The target is a stress-response A/B barrel domain-containing protein from Gammaproteobacteria.

Target sequence: MKKYLQSLMFLVLIFTVTISHAQEDSRVSHVVVVWLKEPGNTQMREQFINASRALETLPGVLSRHVSAVIPSDRPKVDDTFDVAVTVTFKNAEALKNYMRNQKHKDMLNKQLKPLVNRIVVYNFGNI

Starting binder sequence: MKSEKEVREMAGSLEFDLAFPGLKPKSELRKRYNELKKAAKEAGLEFIIPEMGLPRPYKKAQQ

All structures and binding outcomes here are computed predictions, not measurements.

Q: What does F16Q/F20Y/R32K do to the starting binder? Its Phe16 lies against target Leu108, Lys113, Val116 and Ile119, its Phe20 against target Met99, His104, Leu108 and Ile119, and its Arg32 near the like-charged target Lys113.

A: Predicted affinity decreases sharply, and no reliable binding pose emerges. Added polarity probably suits this largely hydrophobic surface poorly, though the mutations cannot be judged separately.

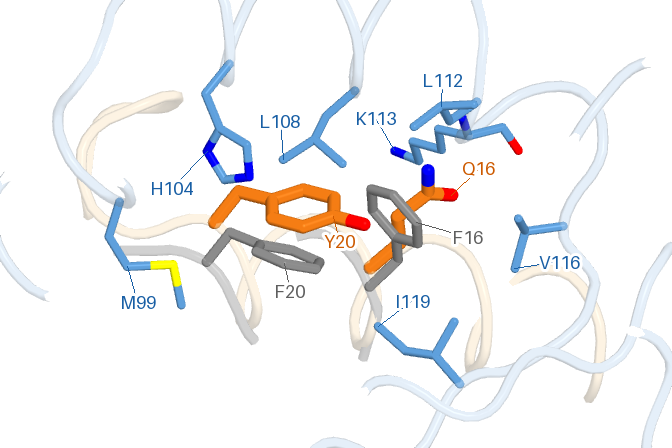
F16Q and F20Y, overlaid on the earlier pose near target Leu108 and Ile119, with old side chains gray, new ones orange and target residues blue. Here and below, any dashes link polar atoms that lie close in one sampled model; the text follows the consensus of the predictions, so the two can differ.

Q: How does G12A/E15S/F20Y fare? Besides Phe20, it replaces binder Gly12 and Glu15, which graze target Asn117 and Arg118, respectively.

A: It ranks far worse. Binder Tyr20 keeps the old ring's partners, and Ala12 and Ala19 meet target Asn117 and Ile119. However, Ser15 makes no lasting contact and Pro21 leaves target Met99. Burying tyrosine's hydroxyl may be costly.

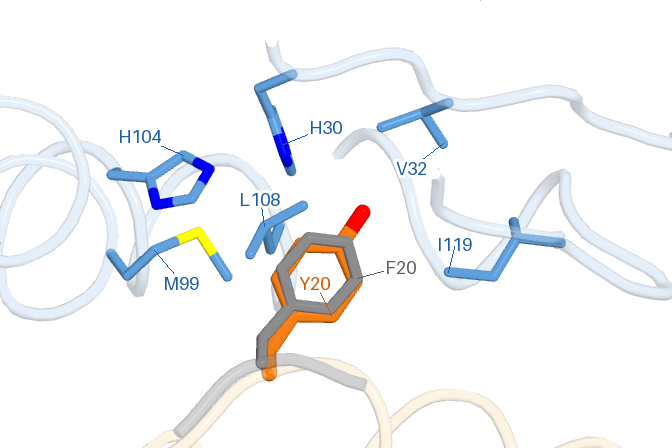
F20Y beside target Met99, His104, Leu108 and Ile119.

Q: What about F20V/G22S, which changes binder Phe20 and the nearby loop residue Gly22, in faint contact with target Lys105?

A: The pair is predicted to diminish binding greatly, leaving the pose uncertain. Valine probably cannot fill the ring's space, and serine may restrict the loop.

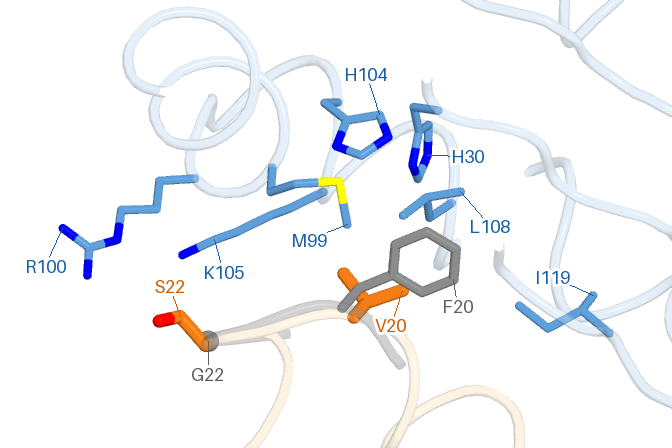
F20V and G22S near target Met99, Lys105 and Leu108.

Q: What follows from F20L/P21G/E42K? Binder Phe20 and Pro21 both touch target Met99, while Glu42 has no lasting contact.

A: The variant ranks much worse. Binder Leu20 retains target Met99, Leu108 and Ile119 but misses His104, and Gly21 loses Met99. Although Ala19 gains target Ile119, Leu23 and Lys24 release target Asn109, suggesting a loosened loop.

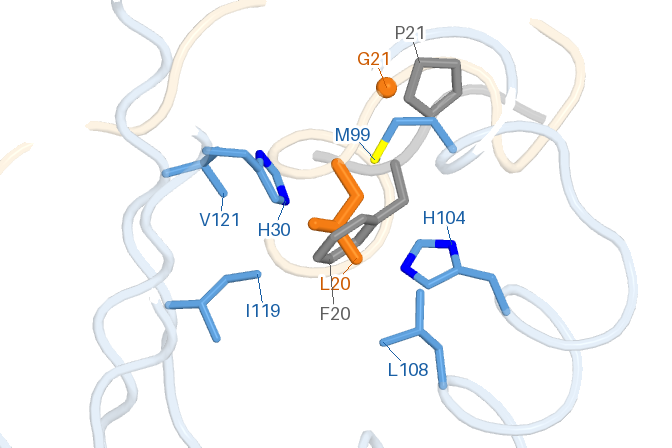
F20L and P21G near target Met99, His104 and Leu108.

Q: How does E15D/F16D compare? Binder Glu15 skims target Arg118, and Phe16 rests on the patch around target Leu108 and Val116.

A: Predicted affinity decreases steeply, with no dependable pose. Aspartate at 16 would put a charge against nonpolar side chains, a likely penalty even with target Lys113 nearby.

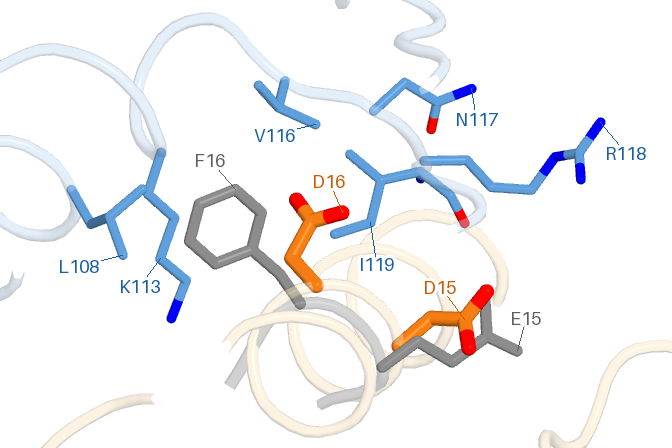
E15D and F16D, overlaid on the earlier pose near target Lys113, Val116 and Arg118.

Q: What happens with E15D/F20W, which shortens the binder's acid near target Arg118 and enlarges its ring against target Met99 and His104?

A: This step ranks far worse. Binder Trp20 keeps the old contacts and adds target His30 and Val32, while Ala19 gains target Ile119 and Asp15 brushes it. The contacts do not explain the loss, though the larger ring may fit with strain.

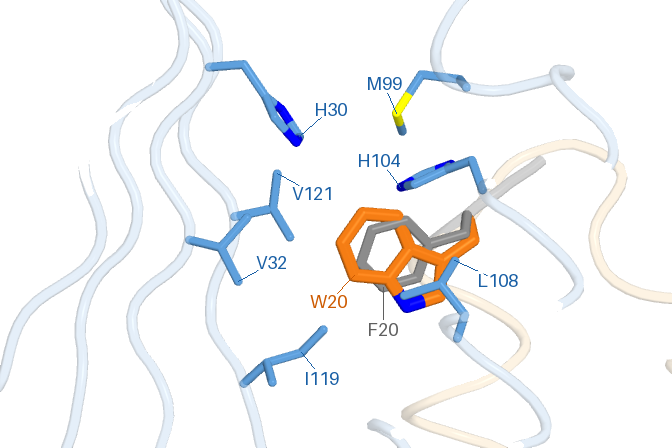
F20W among target His30, Val32, Met99 and His104.

Q: What is the effect of E9A/F20E/P21G? Binder Glu9 has no stable partner, whereas Phe20 and Pro21 cover target Met99.

A: It is predicted to diminish binding severely, and the binder cannot be placed reliably. A charge in the hydrophobic patch and a more flexible loop are both plausible causes.

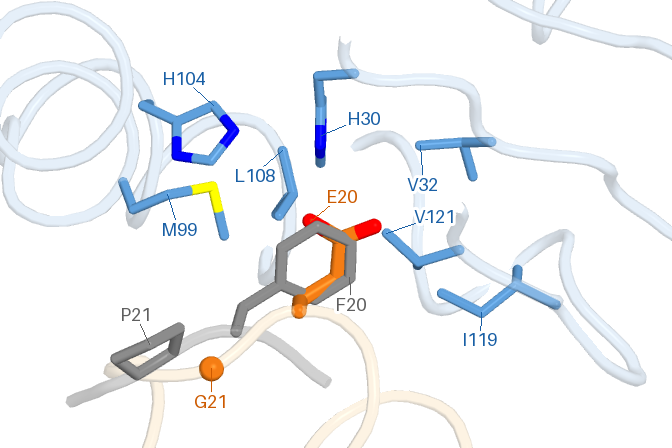
F20E and P21G near target Met99, Leu108 and Ile119.

Q: Where does S13P/P21N land? Binder Ser13 hydrogen-bonds to target Lys113, and Pro21 touches target Met99.

A: It ranks much worse and yields no trustworthy pose. Proline at 13 removes the hydroxyl and probably disturbs the binder's first helix, while asparagine at 21 gives up the loop's rigid ring.

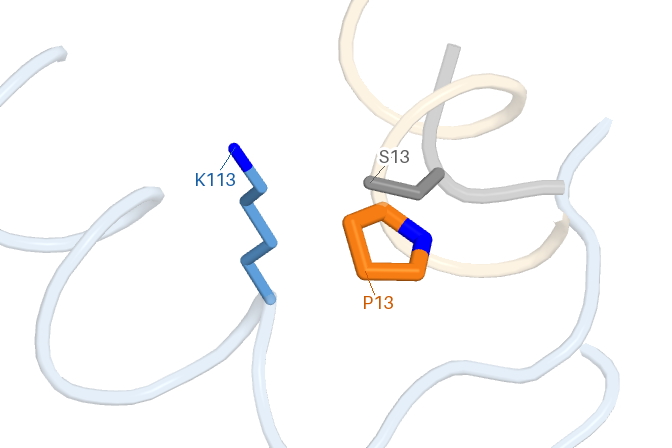
S13P beside target Lys113.

Q: What does L23V/R32L/R56K do? Binder Leu23 nestles against target Lys105, Leu108 and Asn109, Arg32 is near target Lys113, and Arg56 has no lasting contact.

A: Predicted affinity decreases greatly, and the pose is unresolved. Valine may lack leucine's reach, and removing a like charge at 32 does not rescue the combination.

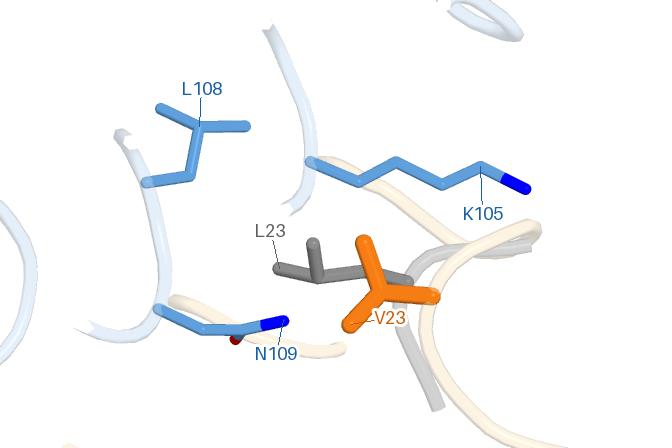
L23V near target Lys105, Leu108 and Asn109.

Q: How about F20W/G22H/L23F? It enlarges binder Phe20, Gly22 and Leu23, which run along the target helix from Met99 to Asn109.

A: The result ranks far worse. Binder Trp20 adds target His30, His22 hydrogen-bonds to target Arg100, Glu15 meets target Arg118, and Phe23 keeps leucine's partners. But Lys24 loses its hydrogen bond to target Asn109, so the bulk may displace the loop.

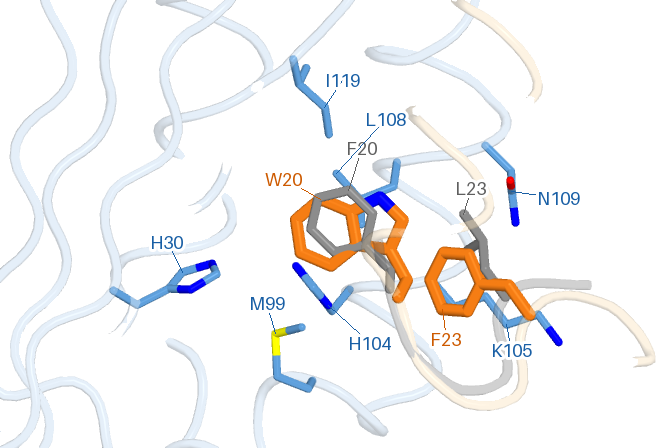
F20W and L23F near target His30, Met99, Leu108 and Asn109.

Q: What comes of E15D/F16Y/K24S? Binder Glu15 grazes target Arg118, Phe16 covers target Val116, and Lys24 hydrogen-bonds to target Asn109 near the like-charged Lys113.

A: These mutations are predicted to diminish binding sharply, with no convincing pose. The hydroxyl at 16 may be hard to accommodate, and serine is probably too short to replace lysine's bond.

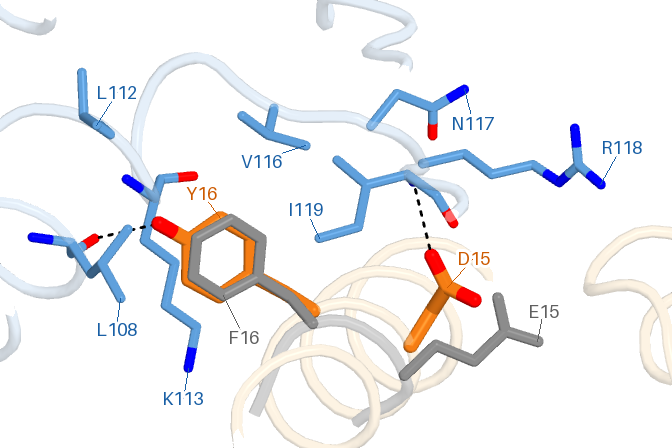
E15D and F16Y near target Leu108, Val116 and Arg118.

Q: How does F20L/L23I/R56W perform? Binder Phe20 and Leu23 share target Leu108, while Arg56 has no stable partner.

A: It ranks much worse, without a settled pose. Both loop positions stay hydrophobic, which suggests that their shape matters too.

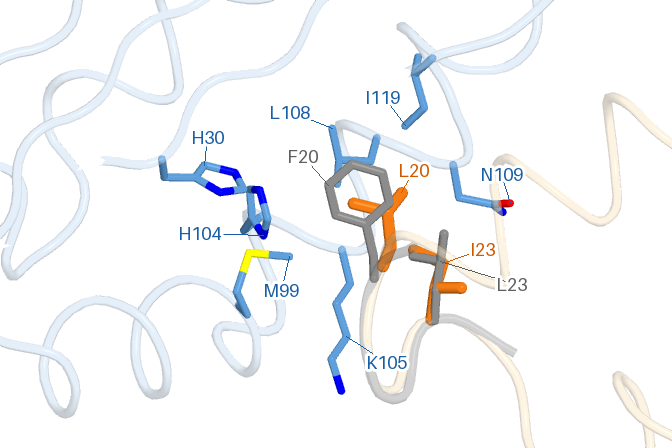
F20L and L23I near target Met99, Leu108 and Asn109.

Q: What does S13Y/F16W/R56E bring? Binder Ser13 and Phe16 both contact target Lys113, and Arg56 makes no lasting contact.

A: A large decrease in predicted affinity follows, and the pose is unclear. Bulky rings one helical turn apart may crowd the target, and serine's hydrogen bond is probably lost.

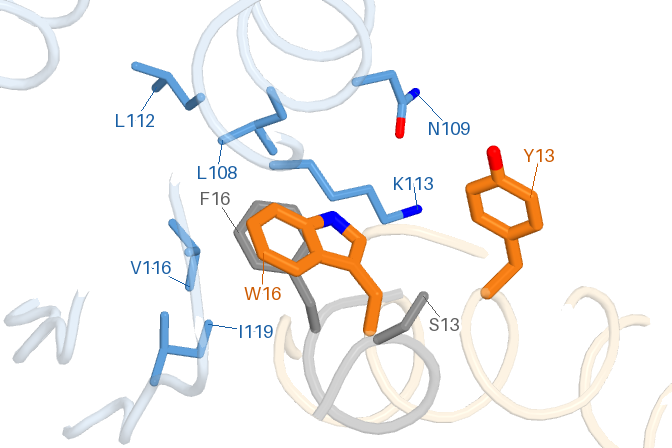
S13Y and F16W near target Leu108, Lys113 and Val116.

Q: And F16H/F20I/K24R? Both binder phenylalanines touch target Leu108 and Ile119, and Lys24 bonds to target Asn109.

A: The variant ranks far worse and has no reliable placement. Histidine is more polar than phenylalanine and isoleucine lacks its flat face, so both may cover the patch poorly.

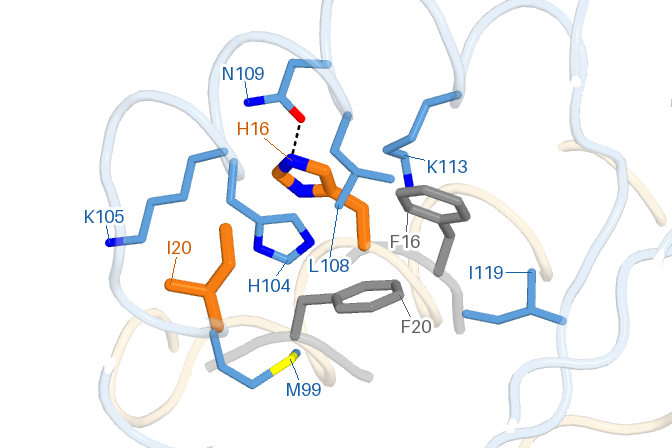
F16H and F20I near target Met99, Leu108 and Ile119.

Q: What happens with G12N/A19L/P55S? Binder Gly12 grazes target Asn117, Ala19 skims target Met99, Ile119 and Val121, and Pro55 has no lasting contact.

A: It is predicted to boost binding and becomes the current lead. Binder Asn12 rests against target Asn117, hydrogen-bonding to its backbone and side chain. Leu19 meets target Ile119 and Val121, Ser13 adds a backbone hydrogen bond to target Lys113, and Ser55 stays clear. Extending the interface along the target's strand may help, though no mutation is tested alone.

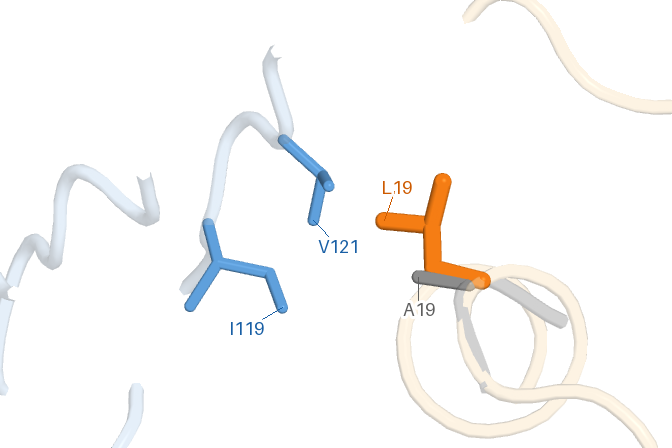
A19L beside target Ile119 and Val121.

Q: How does F16A/P21Y affect the current lead? Binder Phe16 sits against target Leu108 and Val116, and Pro21 lies by target Met99.

A: Predicted affinity decreases heavily, with no credible pose. Alanine probably leaves a gap where the ring sat, and tyrosine may reshape the loop.

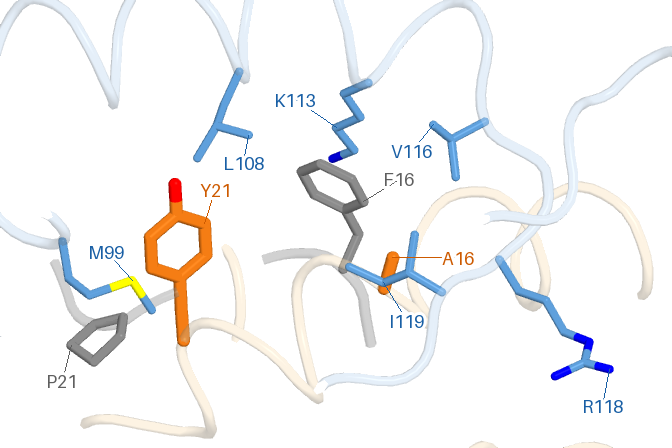
F16A and P21Y, overlaid on the earlier pose near target Met99, Leu108 and Val116.

Q: What about L19A/R32K? Binder Leu19 contacts target Ile119 and Val121, and Arg32 is close to target Lys113.

A: This step ranks better, and both mutations carry forward. Binder Ala19 only brushes leucine's partners, Phe20 loses target His104, and Lys32 still sits near target Lys113. The contacts do not explain the gain, but leucine at 19 appears dispensable.

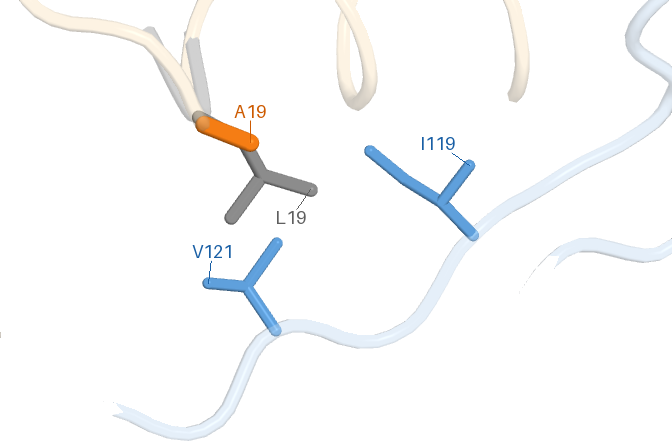
L19A beside target Ile119 and Val121.

Q: What does A19L/E35A/P57M do? Binder Ala19 lightly touches target Ile119 and Val121, while Glu35 and Pro57 have no stable partners.

A: Predicted affinity increases, making this the current lead. Binder Leu19 lies against target Ile119, and Phe20 regains target His104. Since swaps in both directions at 19 accompany gains, leucine cannot take the credit. Ala35 and Met57 make no lasting target contact, but might act through the binder's fold.

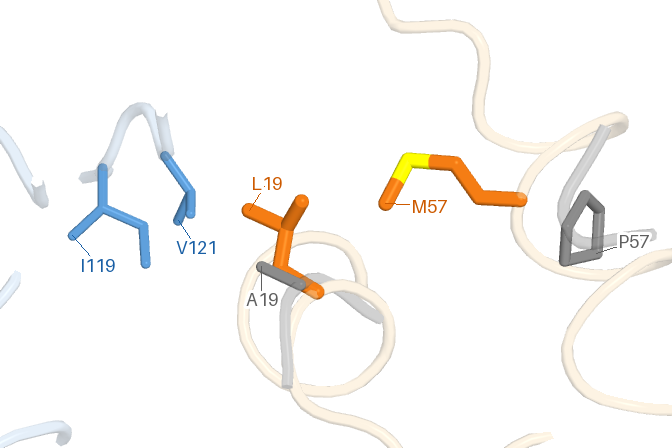
A19L and P57M, with target Ile119 and Val121.

Q: How does D17A/P21A/K24R fare? Binder Asp17 forms a salt bridge with target Lys113, Pro21 grazes target Met99 and Lys105, and Lys24 hydrogen-bonds to target Asn109.

A: It ranks far worse, and the pose becomes uncertain. Alanine cannot form the salt bridge, a plausible cause, though the loop mutations may contribute.

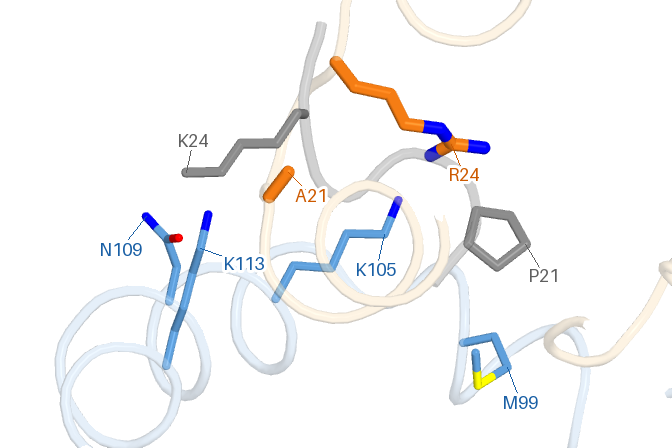
P21A and K24R near target Met99, Lys105, Asn109 and Lys113.

Q: Which design ranks best overall?

A: The current lead, carrying G12N/A19L/R32K/E35A/P55S/P57M, ranks far better than the start and has a confidently modelled interface.

Final binder sequence: MKSEKEVREMANSLEFDLLFPGLKPKSELRKKYNALKKAAKEAGLEFIIPEMGLSRMYKKAQQ

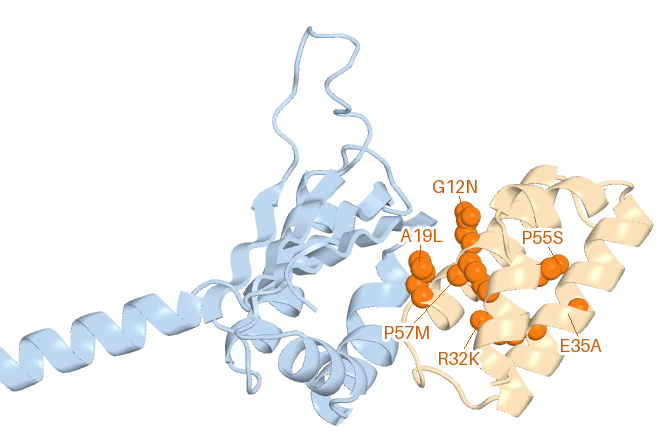
The final complex, with the target pale blue, the binder pale orange and side chains that differ from the start as orange spheres.

Q: What does this target want from a binder?

A: The predictions favor phenylalanine at binder positions 16 and 20 and leucine at 23, surrounding target Leu108 and reaching Met99, Val116 and Ile119. Around this hydrophobic core they favor polar partners: Asn12 for target Asn117, Ser13 and an acidic Asp17 for target Lys113, and Lys24 for target Asn109. Binder Pro21 and Gly22 probably shape the loop, whose backbone in the final model hydrogen-bonds to target Lys105 and Asn109. Position 19 accepts alanine or leucine.

The predictions argue against making the core smaller, bulkier, more polar or charged, even when that adds contacts, and against disturbing the loop or salt bridge. Because every step combines mutations, these preferences are inferred from patterns, with the most support for keeping both phenylalanines.